Designing a minibinder against a Flavobacterium DUF4468 domain-containing protein

Target sequence: MQKVFSLLCFFIIFTGHAQAPVLELTPKGFDAVEGTIPTTANEKLIELSKMWAAETNLRIKGYDASNVTSNSMVISAFKKNAFFLRNKGETFNYNIAYSMKLSFHGNYYSLHFVVNDIYTANDVIVKYKLPDYFDNDGDLKDGYDTLKPSLERSVNEIVRSYHNFLVNYR

Starting binder: MSLEEKVREIVAEVFAEELSEEEQEEANLFVHELKGIIIIRVKNESMAEKLKNRIEEKIKEELGNVEVKVQTFEQSREYMKWLLEQ

In silico complex, binder last:
């Protein structure tokens, strides 16, 4: 899948504040997206992103800010009940460890959402990574049809929360 | 290693020594690296009083003269907002 094509579809100019970018799951995970925001100094965007992370994660193990430069950073965090699968009518919830790789450009940011690890509801690590749920044709393997919609919902909720924080912090 | 990464390691050690597992789920931190300000954020004033001297002492010992505050989530939210408006 070509990232440039998907990225161009997400840039819409509005008379008000821009809407949060929408992320779509592919066999290789999520493509990088861009979010348009009011012009803000990159140093302030970094500190706002740290504040968002601290307010969203209430425990010392809930997030980690790393690789901070003058215009970029990584937020790593944990999401309970990020997606679910069904087996014989029963629902099984899964948690994820993820990273938000951010770069800041004043009036927009670039975000790459990466699922690092998957855990069962009891926080036992799952050996499968996201690509392992897709077949060679890029379709979800049998039994995993709820993965894409439920994970996309969780990831887009996280990204929307982040975007709205940056836009509405006044 | 960034200031925040160093502080996180120190604070995690103090939390393990002084807090129950449940209490550790009710605390985090915010680091303003450019100003060298560290805010340890806790659920209530009782936790803040419990941790203040130990954390300030350990951070001073390991990182030197860095400004450290131990505040409730509510207090720290107002202070962080003020810092970001400067």
């Amino acid at each position: 899948m070509q990232k440039v094509f998907s990225l161009l579809c997400f840039f819409i100019i509005f008379t008000g504040h821009a809407q949060a970018p929408v992320l779509e799951l592919t066999p290789k995970g999520f493509d990088a997206v861009e979010g348009t925001i009011p012009t803000t100094a990159n140093e302030k965007l970094i500190e706002l992103s740290k504040m968002w992370a601290a307010e969203t994660n209430l425990r010392i193990k809930g997030y980690d800010a790393s690789n901070v430069t003058s215009n970029s950073m990584v937020i790593s965090a944990f999401k309970k009940n990020a997606f679910f699968l069904r087996n014989k009518g029963e629902t099984f919830n899964y948690n994820i460890a993820y990273s938000m790789k951010l770069s800041f450009h004043g009036n927009y940011y670039s975000l790459h959402f990466v699922v690092n690890d998957i855990y069962t509801a009891n926080d036992v690590i799952v050996k499968y990574k996201l690509p392992d749920y897709f077949d060679n044709d890029g379709d979800l393997k049998d039994g995993y049809d709820t993965l894409k919609p439920s994970l996309e919902r969780s990831v887009n909720e996280i990204v929307r929360s982040y975007h709205n924080f940056l836009v509405n912090y006044r | 290693m960034s200031l925040e990464e160093k502080v996180r390691e120190i604070v995690a050690e103090v939390f393990a020594e002084e807090l129950s597992e449940e209490e550790q789920e009710e605390a985090n931190l915010f680091v303003h690296e450019l100003k060298g300000i560290i805010i340890i954020r806790v659920k209530n004033e009782s936790m803040a009083e419990k941790l203040k001297n130990r954390i300030e002492e350990k951070i001073k010992e390991e990182l030197g003269n860095v400004e450290v505050k131990v505040q409730t989530f509510e207090q720290s939210r107002e202070y962080m907002k003020w810092l970001l408006e400067q």

All structures and binding outcomes here are computed predictions, not measurements.

Step 1. For E25Y+R77V+E85F, we'd expect binding on par with the starting design's. The binder gives up salt bridges from E25 to target R59 and from R77 to target E55. In a shifted pose, Y25 only grazes target K61, V77 lies against target M51, A54 and E55, and F85 takes over the contact with target Y169. Gains and losses may cancel, and we keep the starting design.

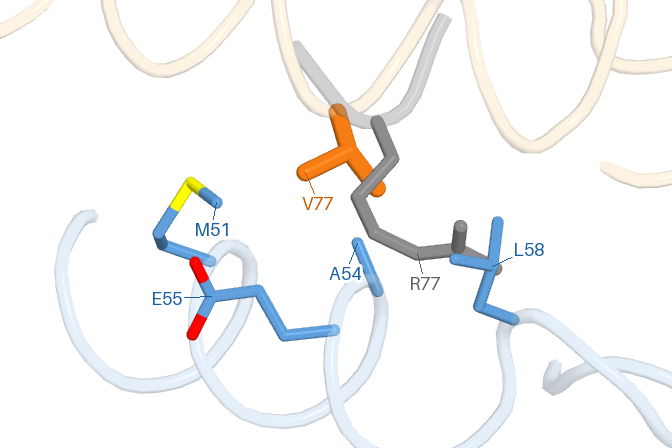
R77V near target M51, A54, E55 and L58, with the old binder laid onto the new pose; old side chains are gray, new ones orange and target residues blue. Dashes in these pictures mark polar contacts in a single prediction; the description keeps to bonds found in a majority of the models.

Step 2. F30Y, in the binder's first strand, is judged a better binder in the model. The ring still rests on target K50 and M51, and its new hydroxyl hydrogen-bonds to target E47. Adding a polar partner without sacrificing the packing probably explains the gain. This becomes the best design so far.

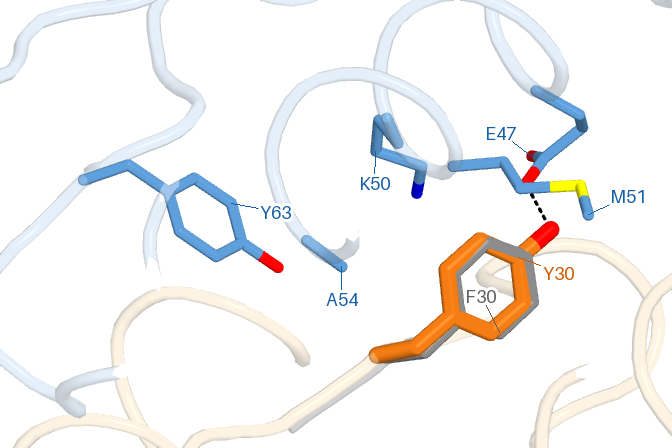
F30Y with target E47, K50, M51, A54 and Y63.

Step 3. E25D seems not to matter for predicted binding. The shorter acid in helix 2 loses the salt bridge to target R59 and just brushes target L58. As in step 1, that bridge looks dispensable. The edit is not kept.

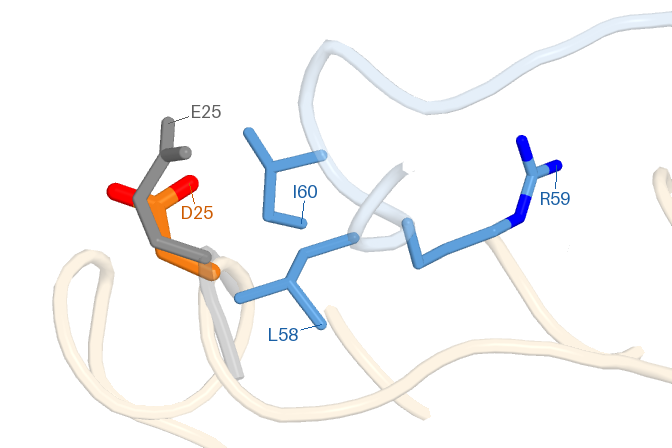
E25D beside target L58, R59 and I60.

Step 4. With A27G, predicted binding drops sharply, and no reliable pose emerges. Binder A27 sits in the loop before the first strand, pairing its backbone with that of target L58 and I60. Glycine has the same backbone groups, so I suspect its flexibility unsettles a loop that needs a precise shape. We keep alanine.

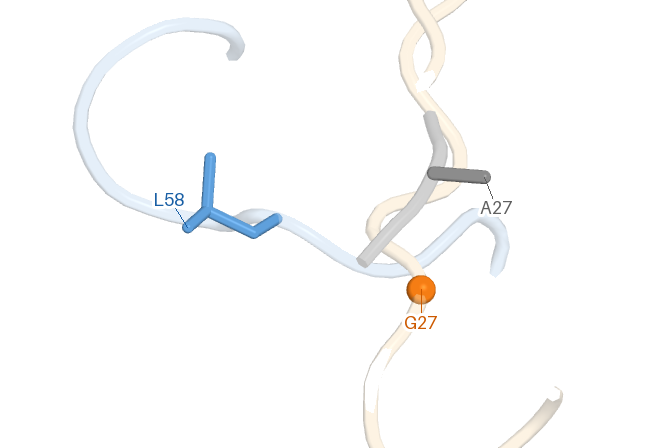
A27G near target L58, with the variant laid onto the earlier design's pose.

Step 5. Introducing A27Y+N28W+E33N greatly lowers predicted affinity, again leaving the pose uncertain. Binder E33 had only marginal contact with the target, but N28 hydrogen-bonded to the backbone of target A54 and N57 and lay against L58 and R59. Large rings at 27 and 28 could crowd this close approach, though we cannot separate the edits. All are dropped.

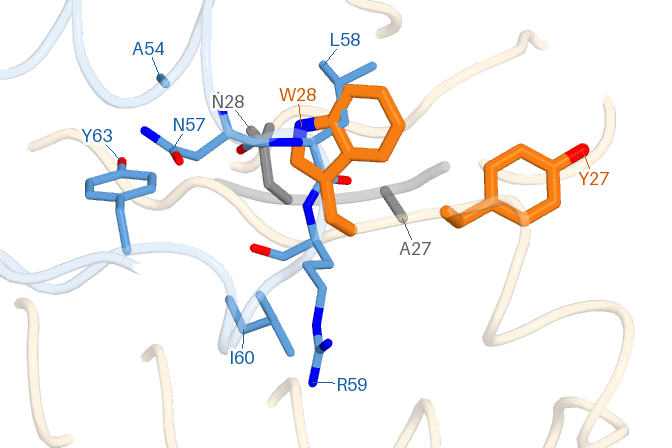
N28W and A27Y near target A54, N57, L58, R59, I60 and Y63, with the variant laid onto the earlier design's pose.

Step 6. R8P roughly matches the best design so far in predicted binding. In helix 1, R8 made a salt bridge to target D64 and hydrogen bonds to target I60 and Y63, whereas proline merely rests against Y63. The backbone bonds from binder A27 to I60 and binder L29 to Y63 also go, although L29 now packs against Y63. The contacts don't explain why so much loss is tolerated. R8 stays.

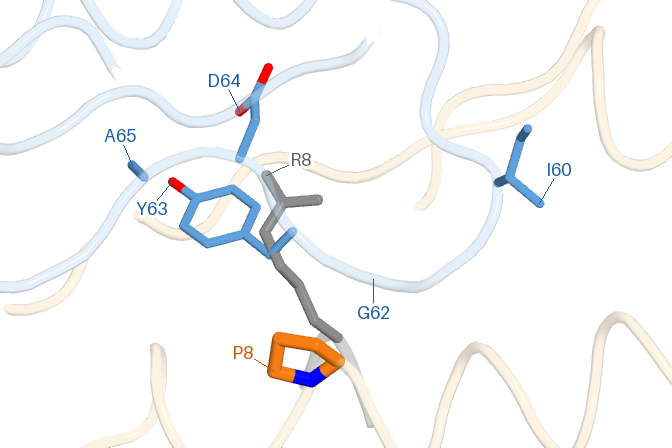
R8P with target I60, G62, Y63, D64 and A65.

Step 7. For A27D, we'd expect weaker binding than the best design so far. Aspartate holds no lasting contact with the target, so the loop's backbone pairing is gone. The pose shifts, bringing binder H32 onto target K50 and D64 while breaking the salt bridge from binder E4 to K50. This loop seems to accommodate a charged side chain poorly too, and the edit is discarded.

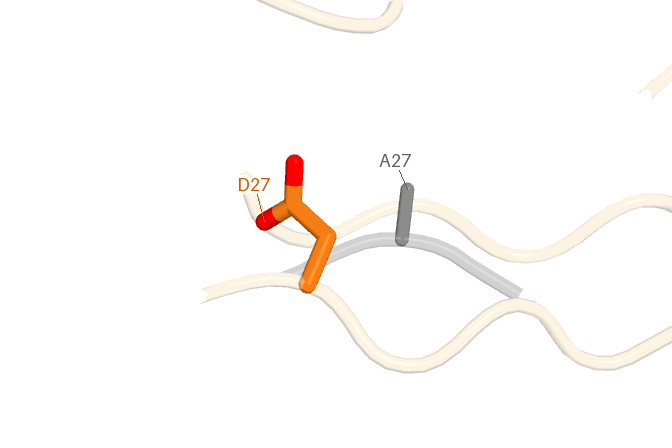
A27D, with the old binder laid onto the new pose and no target residue close enough to draw.

Step 8. E25F+R77H+L84W is judged worse for predicted binding. F25 trades a salt bridge for packing against target R59 and F78, and H77 trades another for a hydrogen bond to target E55. W84 spreads across target K44, E47, L48, M51 and Y169. Meanwhile, binder R8 and A27 lose their hydrogen bonds to target I60. The added bulk may disturb the fit, but similar losses were tolerated in step 6, so the cause is unclear. None of these edits is kept.

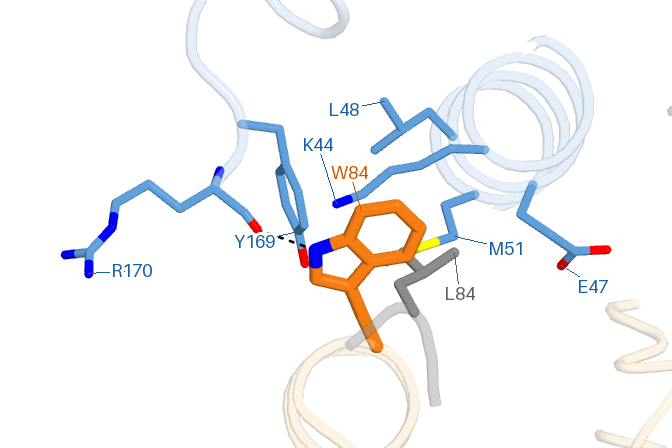
L84W among target K44, E47, L48, M51, Y169 and R170.

Step 9. L29P seems to hurt predicted binding, and the model cannot place the binder with confidence. L29, in the first strand, packed against target I60 and made a backbone hydrogen bond to target Y63. Proline lacks an amide hydrogen and fits poorly within strands, so it plausibly distorts this edge of the binder. Leucine stays.

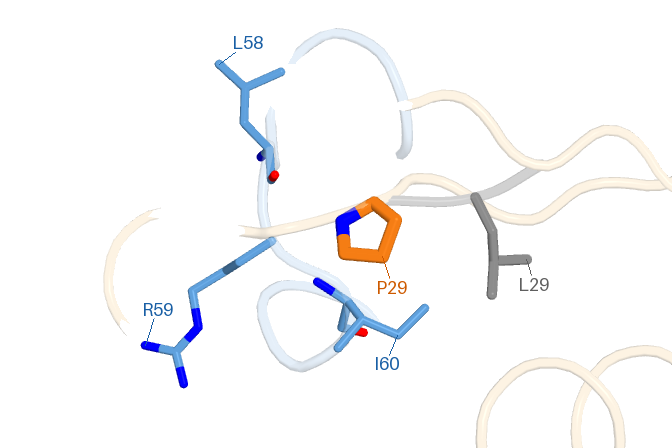
L29P near target L58, R59 and I60, with the variant laid onto the earlier design's pose.

Step 10. With A27V+E33Y+R41Y, predicted binding falls steeply, with no trustworthy pose. R41, in the binder's second strand, formed a salt bridge with target E55 and a hydrogen bond to the backbone of target A54. Tyrosine cannot supply that charge, and valine puts a branched side chain in the sensitive loop. Either could be responsible, and the peripheral E33Y cannot be excluded. We drop the set.

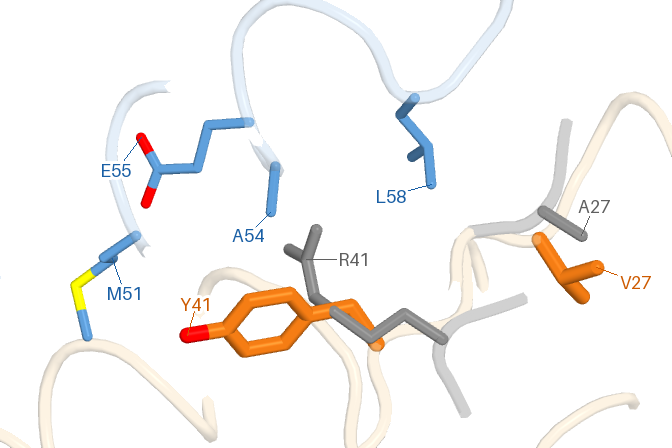
R41Y and A27V with target M51, A54, E55 and L58.

Step 11. Introducing E4F raises predicted affinity. Near the start of helix 1, the salt bridge to target K50 gives way to a ring lying against target Y63 and D64, while binder R8 stops packing on Y63. Covering that aromatic surface is probably worth more than an ion pair competing with water. E4F joins F30Y in the best design so far.

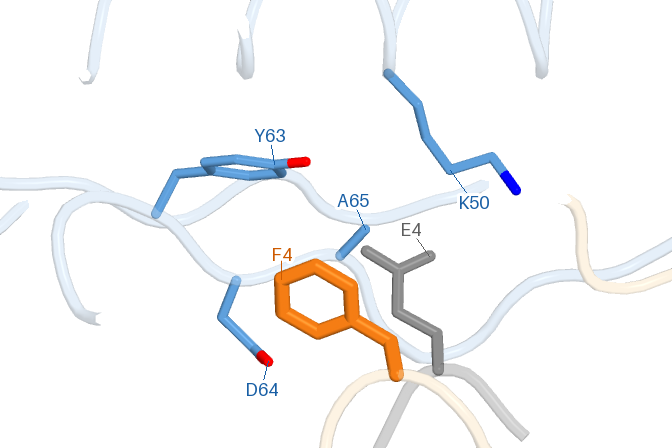
E4F with target K50, Y63, D64 and A65.

Step 12. F4E+S76R+R77E is predicted to underperform the best design so far by a wide margin, and yields no dependable pose. F4E undoes the last gain, but earlier designs docked with glutamate there. Binder S76 had no consistent target contact. My main suspect is R77E, which puts an acid opposite target E55; neutral valine was tolerated in step 1, so repulsion may matter more than the lost bridge. That remains untested alone, and the set is discarded.

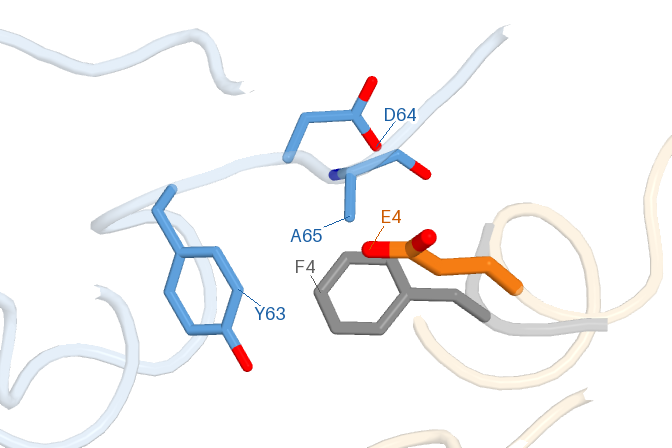
F4E near target Y63, D64 and A65, with the variant laid onto the earlier design's pose.

Step 13. For K81L, we'd expect much stronger binding. In helix 4, lysine lay against target M51 and Y169, and leucine contacts just M51. A nonpolar side chain probably suits that methionine better, sparing the cost of partly burying a charge. Elsewhere, binder E9 gains a salt bridge to target K61, and binder A27 switches a backbone bond from target L58 to R59. We carry K81L forward.

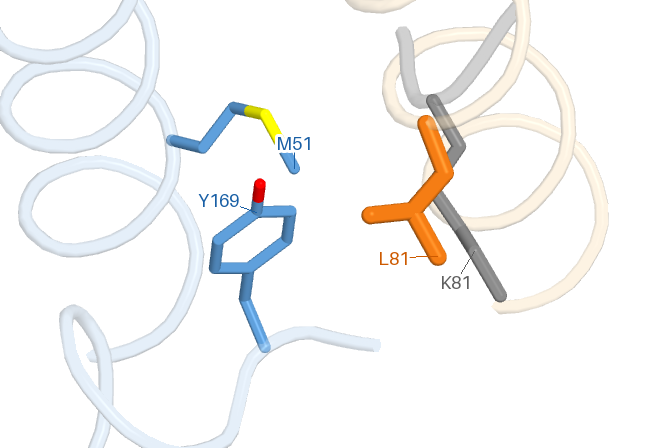
K81L with target M51 and Y169.

Step 14. L84N is judged far worse in predicted binding. One helical turn beyond position 81, leucine nestled against target K44, E47, L48 and Y169, while asparagine only skims the patch. The salt bridge from binder E9 to target K61 also disappears. A shorter, polar side chain likely leaves this largely hydrophobic surface poorly covered, so L84 stays.

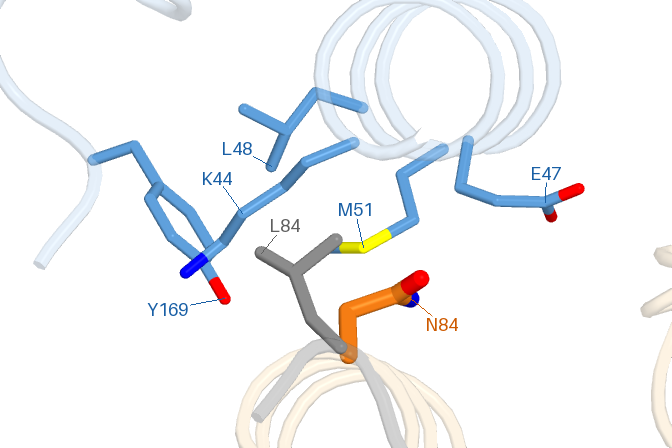
L84N among target K44, E47, L48, M51 and Y169.

Step 15. E25D+L29I+F73L seems to help predicted binding. I29 preserves the packing on target I60 and the backbone bond to target Y63, and L73 in helix 4 still meets target L58. This time D25 does form a salt bridge with target R59, and binder E21 adds both a salt bridge and a backbone hydrogen bond to that arginine. A subtly better fit is plausible, but no single edit earns the credit, and E25D alone was neutral earlier. All three are kept.

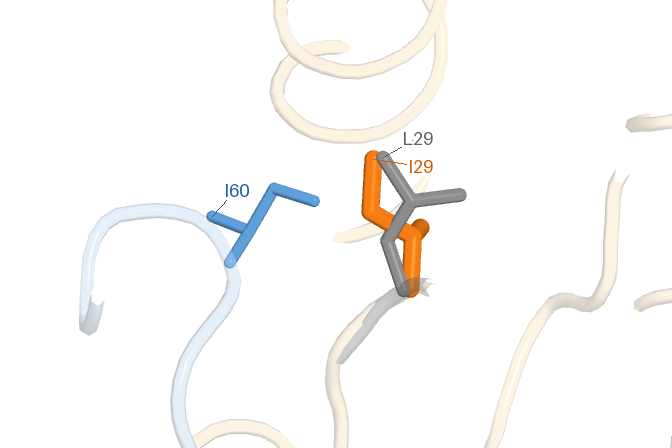
L29I beside target I60.

The best design overall carries E4F+E25D+L29I+F30Y+F73L+K81L. It has a confidently modeled interface and is predicted to bind far better than the start.

Final binder: MSLFEKVREIVAEVFAEELSEEEQDEANIYVHELKGIIIIRVKNESMAEKLKNRIEEKIKEELGNVEVKVQTLEQSREYMLWLLEQ

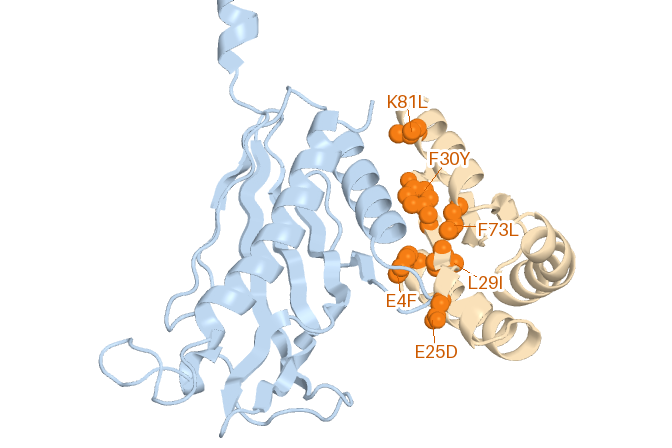
The whole final complex, with the target pale blue, the binder pale orange and side chains that differ from the start as orange spheres.

For this target, the predictions favor a well-shaped backbone edge flanked by nonpolar packing. Binder positions 27 to 29 follow the target's loop from N57 to Y63. They do best with alanine at 27, the original asparagine at 28, and leucine or isoleucine at 29 against target I60. On the target's helical surface, the models favor tyrosine at binder 30, reaching E47 while covering K50 and M51, and leucines at 81 and 84, against M51 and the L48 and Y169 patch. Phenylalanine at binder 4 suits target Y63.

Charge appears more negotiable. The final binder sets R41 and R77 against target E55, and E21 and D25 against target R59, but salt bridges from positions 4, 8, 25 and 77 could each be lost in some variant without a predicted net cost. The predictions argue against glycine or aspartate at 27, proline at 29 and a small polar residue at 84. Less certainly, since these came in combinations, they also disfavor bulk at 27 and 28, losing R41, and an acid at 77 facing target E55.